# Mutations in a nanobody designed against a flavodoxin reductase family protein

Target, from a Pseudomonadota protein of flavodoxin reductase (ferredoxin-NADPH reductase) family 1: MITEPDGTFITARQFPQMVRFTPSPLHDGLHLTAPDGSSSLVRFTDFTPQDAPTEVWGNHFTARVAPTVINQWLSGFFSRDVQLRWVGRS

Starting nanobody (VHH): QVQLQESGGGLVQAGGSLRLSCAASGRNFIITSAAWFRQTPGKEREFVAAIDLIFGEPLYADSVKGRLTISRGNAKNTVSLQMNVLKPDDTAVYYCAADVRSGSHAERYWGQGTQVTVSS

In silico complex, binder last:
């Protein structure tokens, strides 16, 4: 999922560019293709070990944050600070 | 304008299964995320599950993990909630909600609800 730095869930209604990303799940991570055709690979082990407070649909979770390089790459497309986050296992 | 309609509710014995469906209707829209909530009389509406339909990541309340599965439905503009190993405590009205984008316009819509009753 994509969030603001404070952990608030971002939807494509706020950021239309989000619908132009192509996520491809892998057994050990996620492959993302951006609207310009550039891509990034992030593995589940590359996410931060510390959980961050995350809010989705008014409900509170903890989630891990992607590496800074991934978040900077995403933020360029949204023209603001965003983070890729992953809740992971149940 | 977009309307959400839940279906698939009903009476089921404990340990049984139901599949709920939420169908969106309207013109020129995309569903970007969806959620299921449930409510019993006299209680606050409870979060059940959500899905990010762009990235496909599902999220669940702790009380339903491993038993309920939210997914994109088989029909266009449909979200499903597969409910397995149902318990009497799962008896509630189930509401779907969706974030919808139509052109430059974006809104959150709610369905009318569908009753699920689990008998012992």

The target site combined strand residues (Met1, Ile2, Pro23, Leu32, Val56, Phe61, Trp86), helical residues (Pro16, Met18, Val19) and loop residues (Phe9, Ala12, Arg13, Trp57, Val87). The nanobody met it with all three CDRs and framework residues Phe37 and Phe47. Numbering is sequential along each chain, not by an antibody scheme.

All structures and changes in binding described here were computed, not measured. Each design was made from, and compared with, the best so far, called the working design.

## L59R

The CDR2 mutation L59R gave a far poorer predicted binder. Leu59 had rested against the target's Met1, Val56, Phe61 and Val87, a nonpolar group likely to accommodate a charge badly. The arginine design could not be placed reliably on the target.

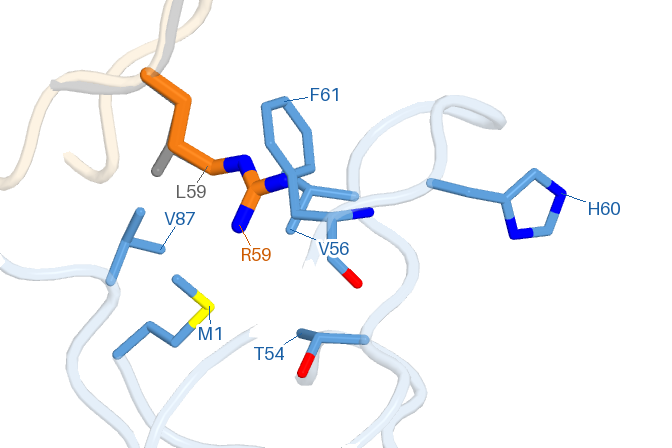
L59R overlaid on the earlier pose near target Met1, Val56, Phe61 and Val87, with the old side chain gray, the new one orange and target residues blue. Each close-up shows one of several predicted models, with close polar atoms joined by dashes; the discussion ignores those that don't recur across predictions.

## F55D

With F55D, also in CDR2, the modelled interface deteriorated. The phenyl ring had lain against target Ile2, Pro23 and Leu32. Aspartate is short and costly to remove from water, so it probably could not cover this hydrophobic patch, although the resulting pose was too uncertain to interpret.

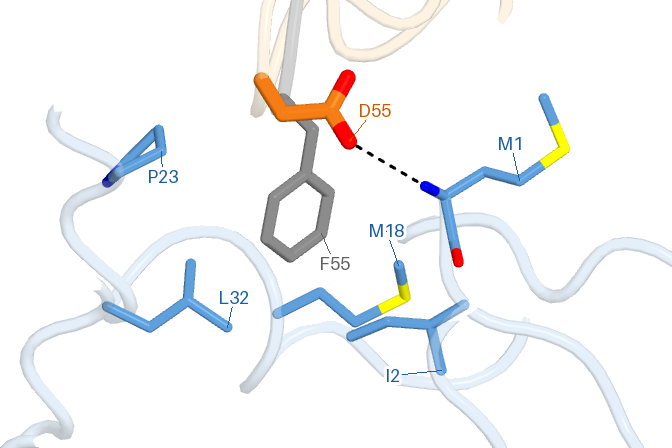
F55D with target Ile2, Met18, Pro23 and Leu32.

## I54L and R108F

Together, I54L in CDR2 and R108F in CDR3 were predicted to be very harmful. Ile54 had touched the target's helical Met18 and Val19, and Arg108 the target's Trp57. One mutation shifted a side-chain branch and the other replaced a flexible cation with a ring. No dependable pose emerged, and their effects could not be separated.

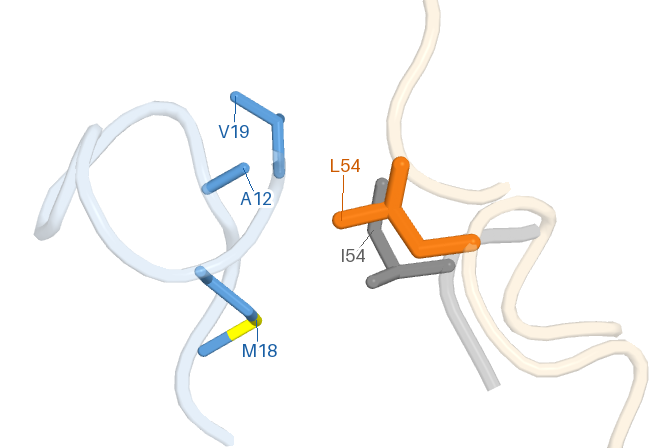
I54L overlaid on the earlier pose, with target Ala12, Met18 and Val19.

## A35S and A97Y

Combining A35S in CDR1 with A97Y in CDR3 produced a poorer predicted binder. Both alanines had bordered target Trp57, their small methyl groups leaving room for its indole. Added polarity, added bulk or both may have disturbed that fit, but the binding geometry remained uncertain.

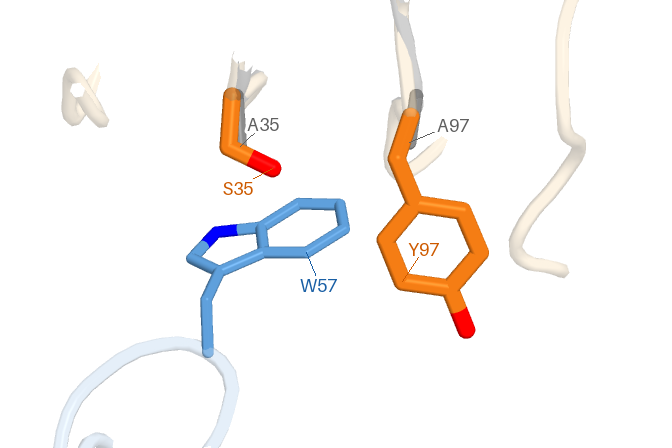
A35S and A97Y overlaid on the earlier pose around target Trp57.

## S33D and E57Q

The modelled interface improved with S33D in CDR1 and E57Q in CDR2. Ser33 had touched target Phe9; Asp33 kept that contact, reached target Thr11 and hydrogen-bonded to target Trp57, whose indole NH is a suitable partner for a carboxylate. The binder's Glu57 had hydrogen-bonded to the backbone of target Met1 and Val87 and leaned on Trp86, whereas neutral Gln57 lay against Trp86 and Val87.

Elsewhere, binder Ala50 and Asp99 lost contact with target Trp57, and Asp99 formed a salt bridge with target Arg13. The new polar pairings may explain the gain, but neither mutation was tested alone. Both entered the working design.

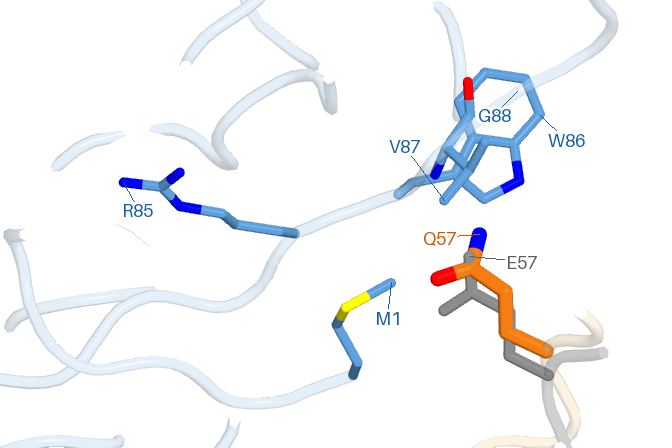
E57Q with target Met1, Arg85, Trp86 and Val87.

## R101L

R101L in CDR3 was predicted to be helpful and was carried forward. In the working design Arg101 touched target Val19, and Leu101 did the same, so the contacts alone did not explain the gain. Leucine plausibly suited this nonpolar helical surface better than a long, charged side chain.

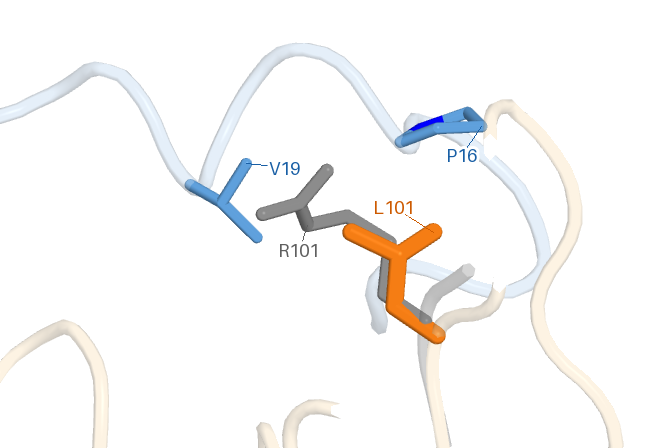
R101L with target Pro16 and Val19.

## E107G

A poorer predicted binder resulted from E107G in CDR3. Both glutamate and glycine only grazed target Arg13, but binder Phe55 lost its contact with target Met18, and binder Ala106 with target Ala12. Glycine may have loosened the loop, or removing a negative charge near Arg13 may have cost some attraction.

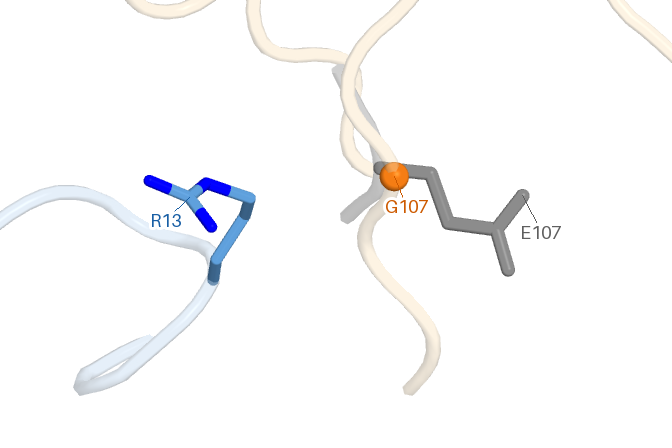
E107G beside target Arg13.

## D52Y

The modelled interface deteriorated sharply with D52Y in CDR2. Asp52 had touched target Phe9, while Tyr52 also reached Met1 and Met18 and hydrogen-bonded to the backbone of Ile10. However, binder Asp33 lost target Thr11, and binder Phe55 lost target Met18. The ring appeared to make its contacts at the expense of other binder residues.

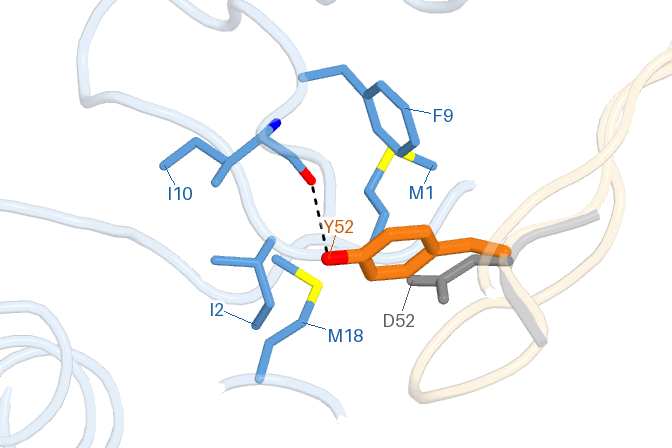
D52Y with target Met1, Phe9, Ile10 and Met18.

## F55N

F55N was predicted to be strongly harmful. By this stage Phe55 contacted target Ile2, Met18, Phe21 and Leu32, whereas Asn55 merely brushed Met1 and Pro23. Binder Ile54 also exchanged target Met18 for Pro23. Since a neutral amide fared poorly as aspartate had, the loss of hydrophobic bulk seemed a likelier cause than charge alone.

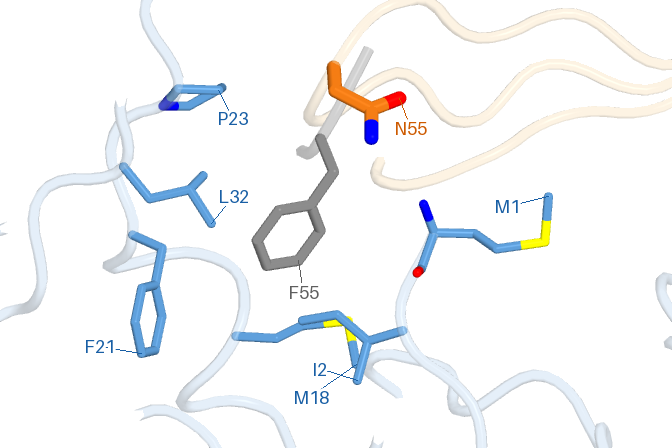
F55N with target Ile2, Met18, Phe21, Pro23 and Leu32.

## F55Y

The conservative mutation F55Y gave a much poorer predicted binder. Tyr55 retained target Ile2 and Leu32 and touched Pro23, but no longer reached Met18 or Phe21. Binder Gln57 lost a backbone hydrogen bond to target Val87, and binder Ala106 lost target Ala12. A ring was apparently not enough: the patch probably disfavored the polar hydroxyl as well.

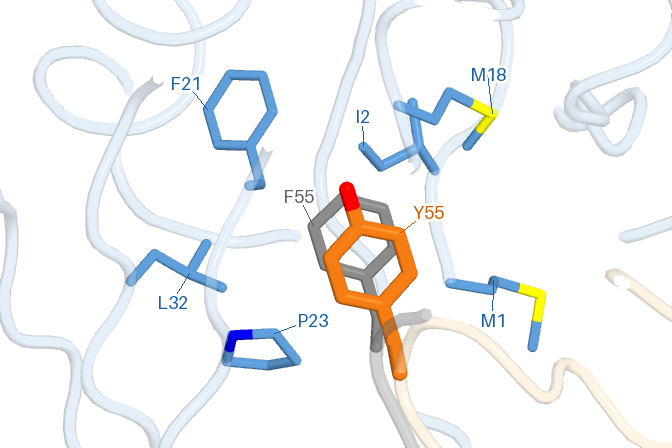
F55Y with target Ile2, Met18, Phe21, Pro23 and Leu32.

## R108Y

After R108Y, the modelled interface deteriorated. Arg108 had contacted target Arg13 and Trp57, despite sharing a positive charge with the former. Tyr108 kept both contacts and removed that charge, so the contacts did not account for the result. Arginine may have offered a cation–π interaction with the indole, or fitted more easily through its flexibility.

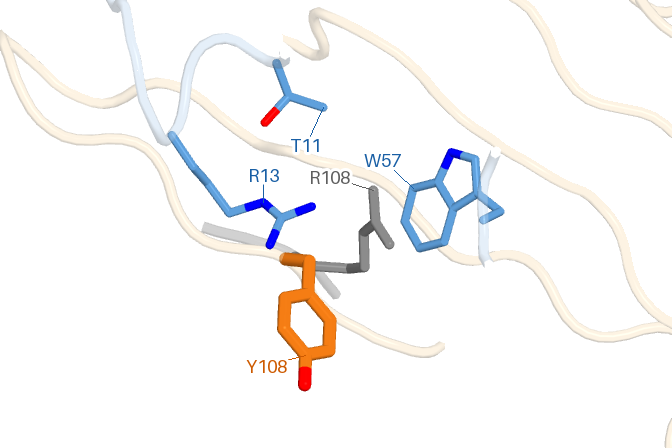
R108Y with target Thr11, Arg13 and Trp57.

## A35K

A35K made the nanobody a far poorer predicted binder. Ala35 had sat directly against target Trp57, and the lysine design yielded no trustworthy complex. A long, charged side chain probably crowded the space that received the indole.

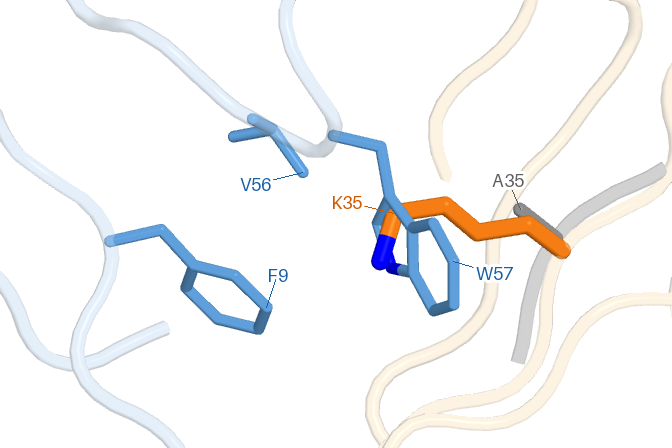
A35K overlaid on the earlier pose, with target Phe9, Val56 and Trp57.

## T32L and I54Q

The pairing of T32L in CDR1 with I54Q in CDR2 was predicted to be very harmful. The binder's Leu32 touched target Ala12 as threonine had, while Gln54 kept target Val19 but lost Met18. Binder Asp33 and Asp99 lay against target Trp57, but Asp33 lost its hydrogen bond to that residue and its contact with Thr11, and Asp99 lost its packing against Arg13. A polar group facing the hydrophobic helix or extra bulk in CDR1 could each have contributed.

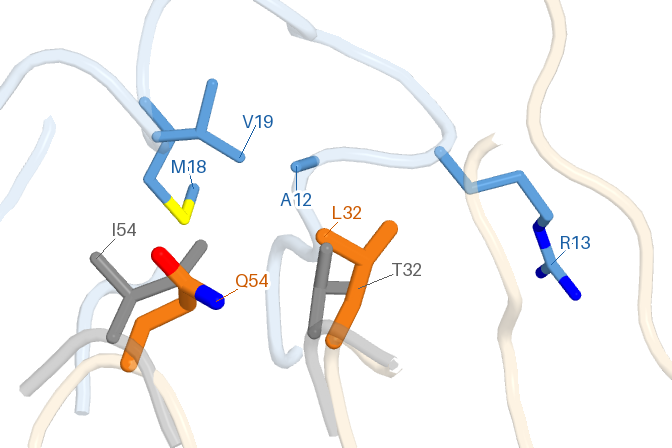
T32L and I54Q with target Ala12, Arg13, Met18 and Val19.

## G56N

G56N in CDR2 gave a better predicted binder and joined the working design. Neither Gly56 nor Asn56 made lasting contact with the target. Instead, binder Ala50 regained target Trp57, binder Asp52 reached target Met1, and binder Phe55 exchanged target Met18 and Phe21 for Pro23. The benefit was probably indirect: asparagine tolerates many turn conformations open to glycine while being less flexible, and may have reshaped the loop.

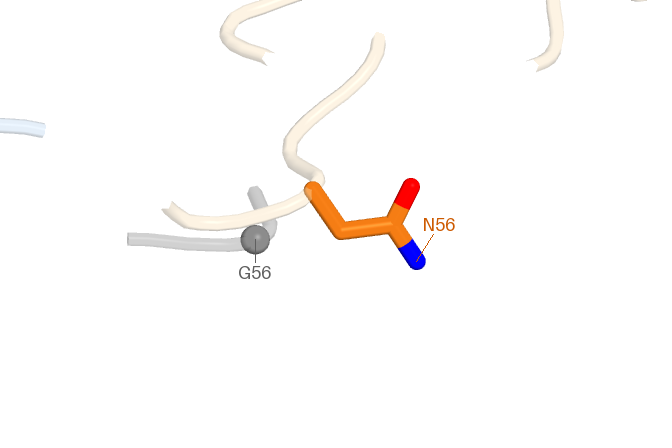
G56N, with no target residue close enough to be drawn.

## R108W

With R108W, the modelled interface deteriorated greatly. Trp108 touched target Arg13 and Trp57 as arginine had. Binder Asp33 gained packing against Trp57 but lost target Thr11, and binder Ala97 lost Trp57. The bulky ring may have disturbed the seating of the target's tryptophan, and, as with tyrosine, removing the like charge brought no net benefit.

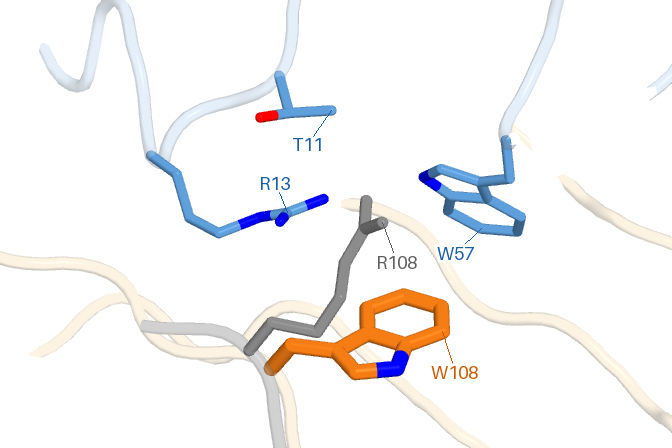
R108W with target Thr11, Arg13 and Trp57.

## D52W

D52W was predicted to be highly harmful. Trp52 added target Ile2 and Met18 to the Met1 and Phe9 contacts of aspartate. Meanwhile, binder Asp33, Phe47 and Ala50 lost target Thr11, Phe61 and Trp57, respectively. As with tyrosine, a large ring here seemed to displace other parts of the interface.

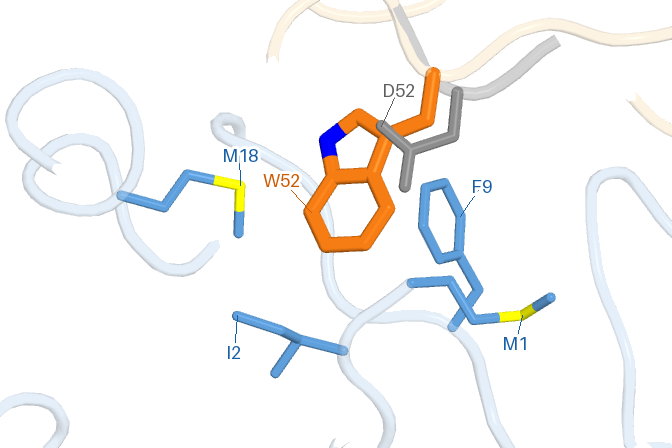
D52W with target Met1, Ile2, Phe9 and Met18.

## Final design

The best design carried S33D, G56N, E57Q and R101L. It was a far better predicted binder than the starting nanobody, and its interface was modelled with confidence.

Final sequence: QVQLQESGGGLVQAGGSLRLSCAASGRNFIITDAAWFRQTPGKEREFVAAIDLIFNQPLYADSVKGRLTISRGNAKNTVSLQMNVLKPDDTAVYYCAADVLSGSHAERYWGQGTQVTVSS

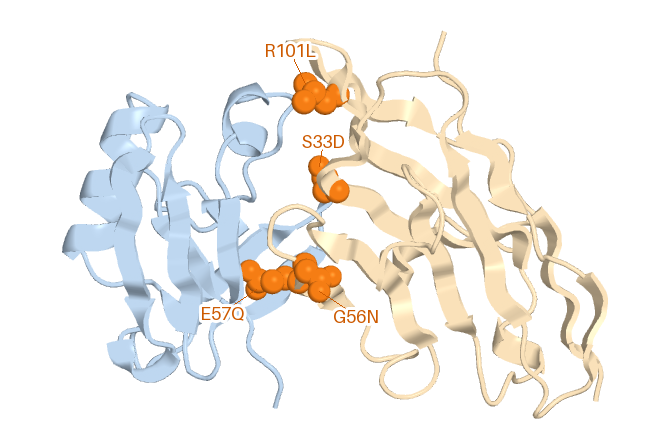
The final complex, with the target pale blue, the binder pale orange and side chains that differ from the start as orange spheres.

## What the predictions favored

The predictions favored nonpolar side chains against the target's hydrophobic surfaces. In the final model, binder Phe55 covered target Met1, Ile2, Pro23, Leu30, Leu32 and Leu84, and binder Leu59 met target Val56, Phe61 and Val87. Binder Ile54 and Leu101 shared the target helix, touching Met18 and Pro16, respectively, and both reaching Val19. Target Trp57 was enclosed by the binder's small Ala35, Ala50 and Ala97, together with Phe37 and Arg108.

Polar side chains in the favored design had specific partners. Binder Asp33 hydrogen-bonded to target Trp57, binder Asp99 formed a salt bridge with target Arg13, and binder Gln57 hydrogen-bonded to the backbone of target Arg85 and Val87. Asparagine at binder position 56 and glutamate at 107 were both preferred to glycine, despite little or no direct contact.

On the binder, the predictions argued against polar groups at position 55, even a tyrosine hydroxyl, against long cations at 35 and 59, and against large rings at 52 and 108. Overall, they favored close-fitting hydrophobic residues and room for the target's Trp57 over added bulk that disturbed existing contacts.